# Editing a minibinder against an Acinetobacter SseB-domain protein

A phenylalanine on one of the target's helices lay amid a cluster of binder side chains in the starting complex. The target was an SseB protein N-terminal domain-containing protein from Acinetobacter, and its partner was a 67-residue minibinder. All structures and binding effects here are model predictions, and experiments might show otherwise.

Target sequence: MQNQKLELLFSKTSQQPELFSEFLNQLLISDVFCIGDDSDQSNVYFQMLETPEGEQAIPFFLSLDTLRSSFGDDLDYFIMSARDFFEMTKGAVLLLNPASDYMKEFAPDEIEFLLSLGLS

Starting binder: QREPVERRFRILQLEADRNGRGPNSPPREPPGGGTVTLRLYPPLLDFTLEEFKAQVRRYLPEEVLAQ

Co-folded model of the target and the binder:
């Protein structure tokens, strides 16, 4: 499991922005933690957050510890490849590790670009 | 200045189709509804789309770039 290494790499990008591309490359081949329900064979259900202004985003996490620190221990979660997560949530704004010191917001067109790179 | 701000969010649920590889419908309130309050820090890396692309391309493996 590469979550601890990936999350460490992510945390370093705040002080070493040159590591961001390496982080994204590793993210694309990694699993992520999601809040919701992945038990159904036809559909996956993702928790989404909406601001009072109507802005919507989907949280995801690089580790269970970070998910639980941010959202507590009582939520259903599941693990999914980052690529599958990006595909299933396309069109949405995504929030990586919200409520932690090292949060990154991904715009839908940024995600679309990332997906275009790994079509081998 | 990196002080967090508390934000309250309404909780929604997005249904996505495994076979169709994307959302099935607009987000909906789950049964019971609810809110969550998070302490959010300002984003650290705020790129334009072109800056984002440049960062991604800078260190990609040769095999990915050849796609």
């Amino acid at each position: 499991m590469q979550n601890q290494k990936l999350e460490l790499l992510f945390s370093k990008t705040s002080q070493q922005p040159e590591l961001f591309s390496e982080f994204l490359n590793q993210l694309l081949i990694s699993d992520v933690f999601c809040i919701g329900d992945d038990s159904d064979q036809s559909n996956v259900y993702f928790q989404m957050l909406e601001t009072p202004e109507g802005e919507q985003a989907i949280p995801f996490f690089l580790s269970l510890d970070t998910l639980r620190s941010s959202f507590g221990d009582d939520l259903d979660y599941f693990i999914m490849s980052a690529r599958d997560f990006f595909e299933m949530t396309k069109g949405a704004v995504l929030l990586l590790n919200p409520a932690s010191d090292y949060m990154k917001e991904f715009a839908p067109d940024e995600i679309e670009f990332l997906l275009s790179l790994g079509l081998s | 200045q990196r002080e967090p701000v508390e934000r309250r969010f309404r909780i929604l649920q997005l249904e996505a189709d495994r076979n169709g590889r994307g959302p099935n419908s607009p987000p909906r309130e789950p049964p019971g509804g609810g809110t969550v309050t998070l302490r959010l820090y300002p984003p650290l890396l705020d790129f334009t789309l072109e800056e984002f692309k440049a960062q991604v391309r800078r260190y990609l493996p040769e095999e990915v770039l050849a796609q």

That phenylalanine was the target's F20, part of a helical patch covered by the binder's helix and the preceding loop. Elsewhere, the binder's first strand paired with the target strand spanning V44 to E50. Each mutant was made from the current lead, the best design so far, and edits always name binder residues.

## 1. Q55N

Helix residue Q55 lay against target F20 and hydrogen-bonded to target S21. The binder bearing Q55N was predicted to stick as well as the current lead, and was not kept. The shorter asparagine only grazed S21, suggesting that glutamine's contacts were dispensable.

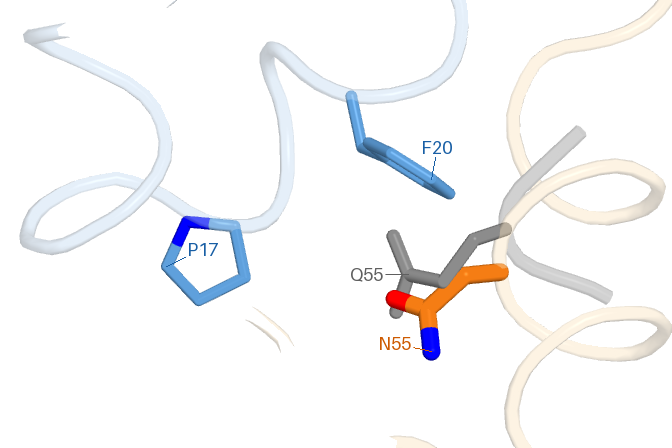
Q55N near target P17 and F20, with the old side chain gray, the new one orange and target residues blue. Each close-up shows one of several predicted models, with close polar atoms joined by dashes; some don't hold up in repeat predictions, and the text doesn't count them.

## 2. D17Y and R57F

D17, on the first strand, skimmed target S42 and N43, while helix residue R57 rested on target F113. After both edits, the binder likely bound as before, so the lead stood. Tyrosine added only a glancing contact with target M88, and phenylalanine took over arginine's contact with F113.

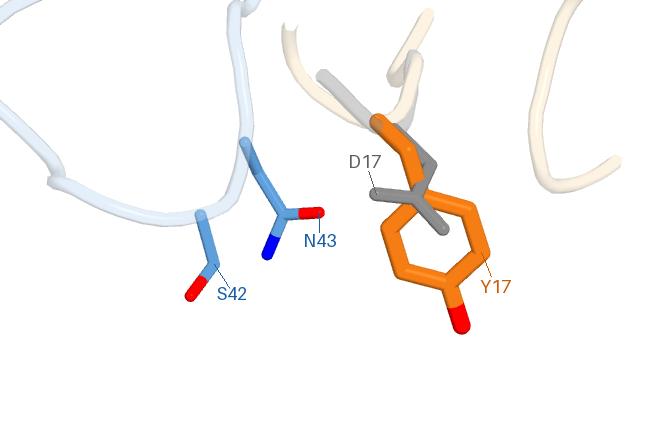
D17Y with target S42 and N43.

## 3. D17L

This mutant changed only D17, at the fringe of target S42 and N43. The modeled complex suggested unchanged binding, and the edit was dropped. Like tyrosine, leucine merely brushed these residues and target M88. Position 17 probably offered too little contact for a hydrophobic side chain to help.

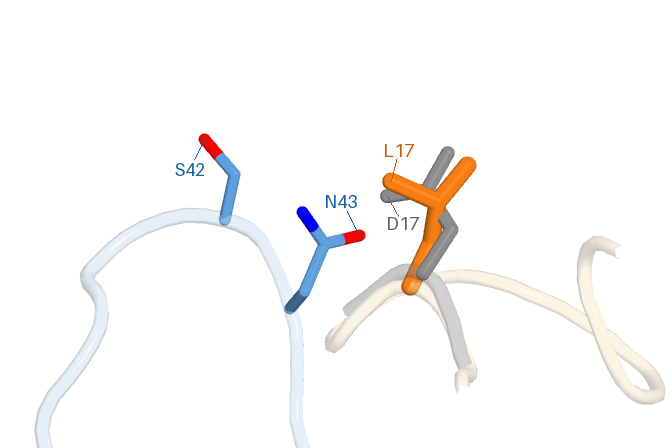
D17L beside target S42 and N43.

## 4. L14R and F47L

L14 paired its backbone with target F46 and leaned on target M48, while loop residue F47 touched target F20. This form was predicted to perform worse than the current lead and was discarded.

Arginine kept leucine's contacts and reached target I58, T89 and the K90 backbone, but L47 scarcely met F20. A charge among nonpolar groups or the lost aromatic packing could explain the result, since the edits were not separated.

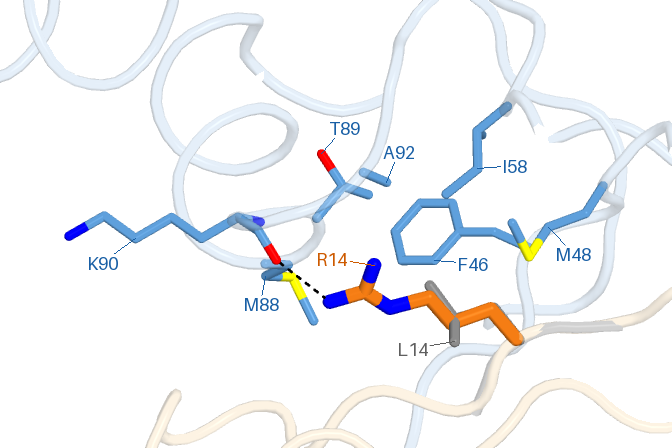
L14R among target F46, M48, I58, M88, T89, K90 and A92.

## 5. F52Y

Helix residue F52 nestled among target F20, L24, F106, E110, F113 and L114. F52Y was predicted to be affinity-neutral and was not adopted. Tyrosine lost F106 and L114 but hydrogen-bonded to the E110 backbone, perhaps trading some packing for a polar contact.

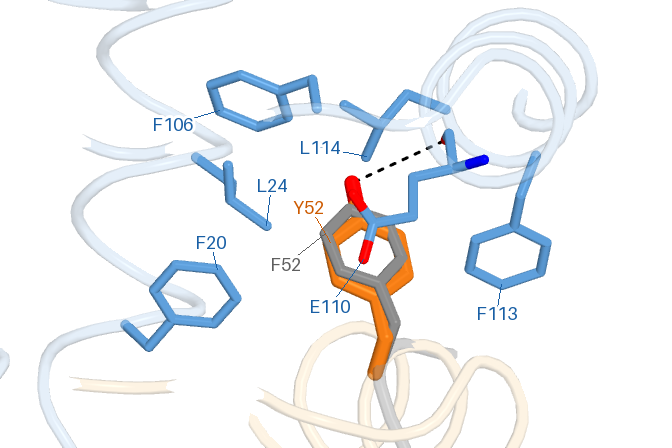
F52Y amid target F20, L24, F106, E110, F113 and L114.

## 6. R10K

Strand residue R10 held target E50 through backbone pairing, packing and a salt bridge. The R10K binder was expected to stick as well as the current lead, which stayed. Lysine gave up the packing but preserved the pairing and salt bridge, so either positive side chain seemed adequate.

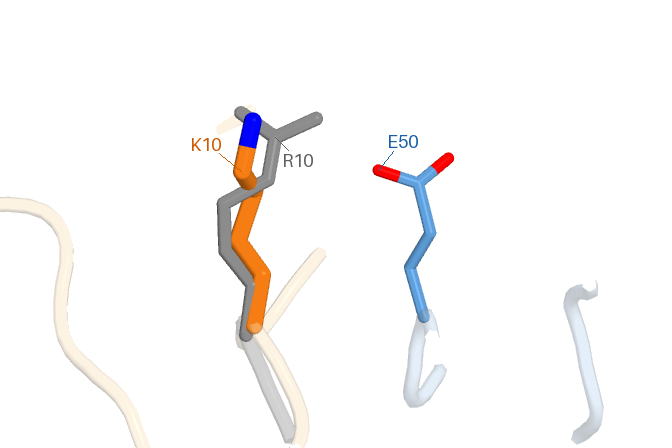
R10K with target E50.

## 7. L40V and L44V

L40, on the second strand, touched target P98 and A99, and loop residue L44 touched target S14 and Y102. With both valines, predicted binding stayed about the same, and neither was kept. V40 only grazed target M103, while V44 retained S14. The contacts alone did not explain why this thinner packing was tolerated.

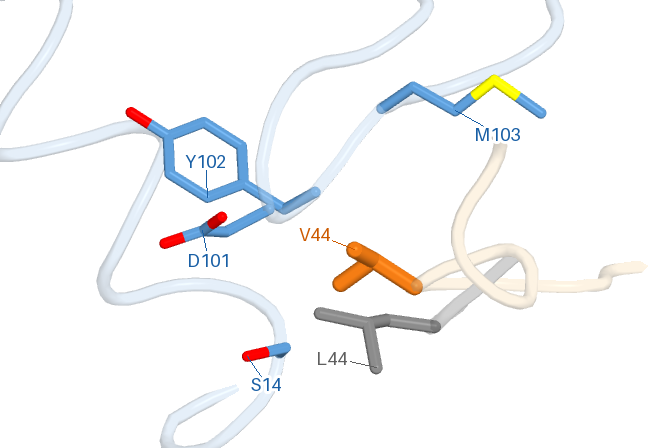
L44V near target S14, D101, Y102 and M103.

## 8. Y59L

Helix residue Y59 rested on target S21. The modeled complex suggested that Y59L tightened binding, and this mutant became the current lead.

Leucine kept S21 and added target N25 and L119. Binder V56 gained target L117, although binder F52 lost target F113 and L114. A compact aliphatic side chain may have let the helix settle more snugly than the tyrosine ring allowed.

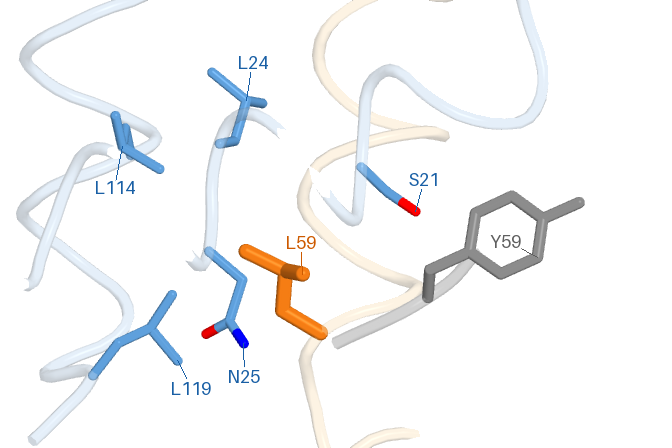
Y59L with target S21, L24, N25, L114 and L119, the old binder laid onto the new pose.

## 9. L38K and F52N

Strand residue L38 lay on target F71 and A99, and F52 on target F20, L24, F106 and E110. This form fared worse than the current lead in the prediction and was set aside.

Lysine kept F71 and hydrogen-bonded to the backbone of target S70, whereas asparagine only skimmed E110. Removing the ring that tyrosine had preserved was a plausible cause, but L38K may have contributed.

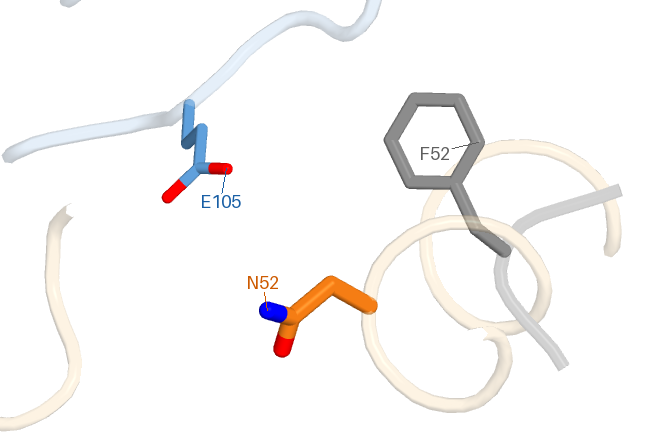
F52N near target E105, with the old binder laid onto the new pose.

## 10. L14P and L59Y

L14 paired with target F46 and touched target M48, while L59 met target S21, N25 and L119. The combination was predicted to reduce affinity greatly and was rejected.

The mutant could not be placed reliably on the target. Tyrosine at 59 had allowed a complex earlier, so suspicion fell on proline, which lacks the backbone NH used in strand pairing, though it was never tested alone.

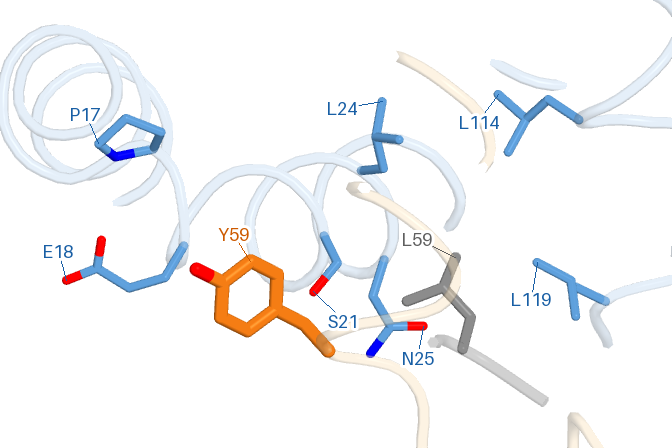
L59Y with target P17, E18, S21, L24, N25, L114 and L119, the mutant laid onto the earlier design's pose.

## 11. R10Y and G22W

R10 formed its salt bridge with target E50, and loop residue G22 brushed target E87, M88 and K90. The binder bearing both edits was predicted to stick less well than the current lead, which remained.

Tyrosine kept the backbone pairing and touched target P52, but lost the salt bridge that lysine had retained. Tryptophan found no lasting partner and may have strained the loop. Either edit could have been responsible.

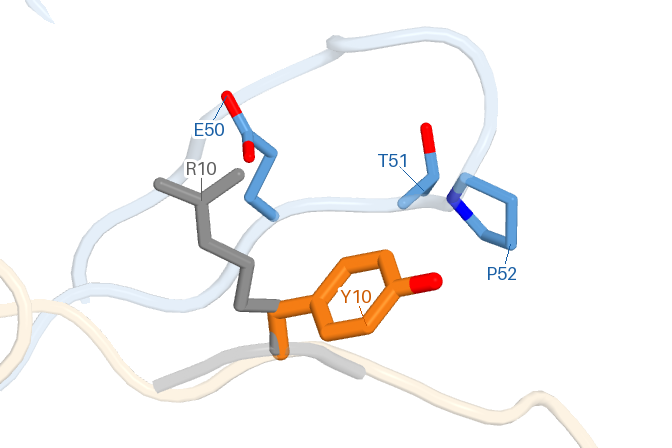
R10Y beside target E50, T51 and P52.

## 12. L49Y

Helix residue L49 lay against target D109 and E110. After L49Y, the binder likely bound as before, and leucine was retained. Tyrosine touched the same acidic residues, which apparently offered little extra to a larger ring.

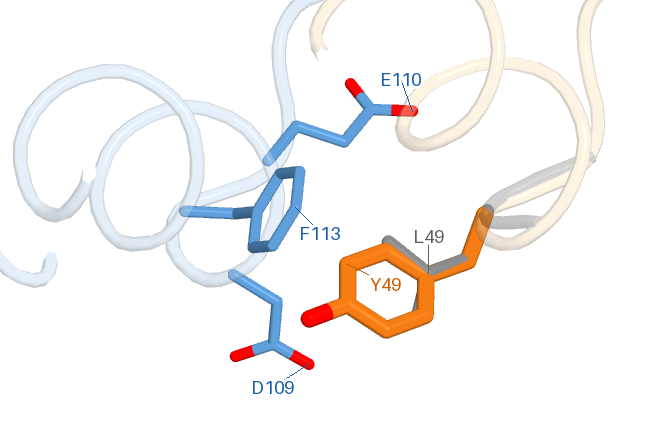
L49Y with target D109, E110 and F113.

## 13. L44I

Loop residue L44 touched target S14 and Y102. Modeling suggested that L44I strengthened binding, and it joined Y59L in the current lead.

Isoleucine added target F10 and a backbone hydrogen bond with target M103, while neighboring binder L45 bonded to target K104. Branching near the backbone may have favored an extended loop. Valine branches similarly and had brought no predicted gain alongside L40V, so isoleucine's extra reach may also have mattered.

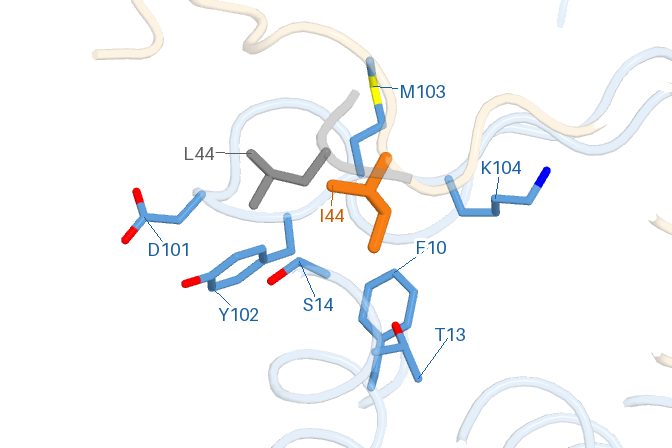
L44I among target F10, T13, S14, D101, Y102, M103 and K104.

## 14. Q13M

Strand residue Q13 lay on target Y45. The Q13M form performed on a par with the current lead in the prediction and was not kept. Methionine also reached target F46 and Q47, but this wider contact apparently added little.

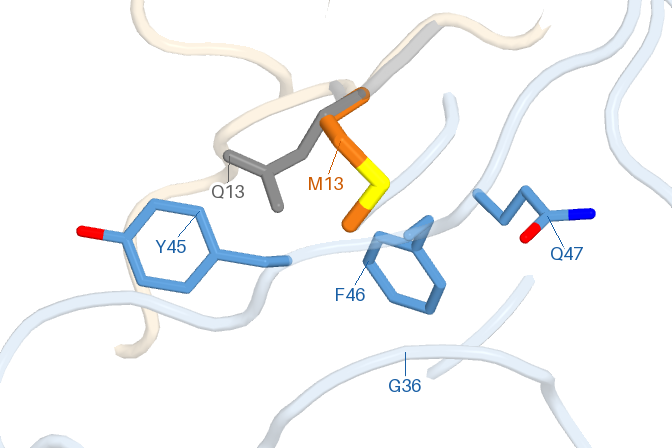
Q13M near target G36, Y45, F46 and Q47.

## 15. E3L and E15Q

Loop residue E3 had no consistent target contact, and strand residue E15 lay against target N43 and Y45. The pair was predicted to enhance affinity, and both edits entered the current lead.

L3 remained without a partner and Q15 touched the same residues, so contacts did not explain the gain. Shedding negative charge may have suited this acidic target, although removing D17's charge had not helped. Neither edit could be credited alone.

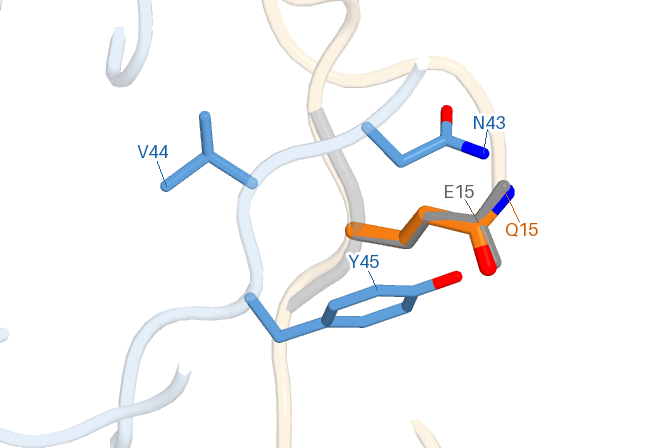
E15Q with target N43, V44 and Y45.

## 16. Q13V

Q13 still rested on target Y45. The Q13V binder was expected to stick as well as the current lead, which was left unchanged. Valine also touched Y45, suggesting, as methionine had, that this position was permissive.

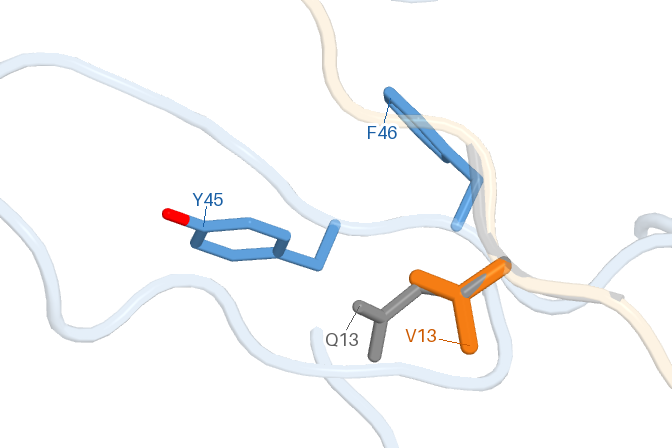
Q13V beside target Y45 and F46.

## What the target wants from a binder

The best design carried E3L, E15Q, L44I and Y59L. It was predicted to bind far better than the starting binder, with a confidently modeled interface.

Final binder: QRLPVERRFRILQLQADRNGRGPNSPPREPPGGGTVTLRLYPPILDFTLEEFKAQVRRLLPEEVLAQ

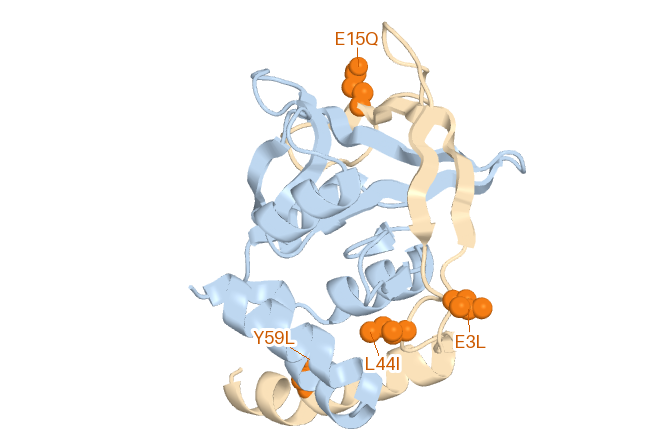
The final complex, target pale blue and binder pale orange, with side chains that differ from the start as orange spheres.

The predictions favored an unbroken binder strand paired with target V44 to E50, with leucine at 14 against target M48 and arginine or lysine at 10 facing target E50. Over the helical patch around target F20, they favored aromatic rings at binder positions 47 and 52, with leucine at 59 reaching target N25 and L119. Isoleucine suited binder position 44, between target F10 and Y102, and uncharged residues at 3 and 15 were favored as a pair. Positions 13, 17, 49 and 55 tolerated the substitutions tried without benefit.

The clearest change to avoid was proline within the paired strand. Burying charge at 14, shrinking the rings at 47 or 52, and losing the positive charge at 10 also looked risky, as did lysine at 38 and tryptophan at 22, though each was disfavored only in combination with another edit.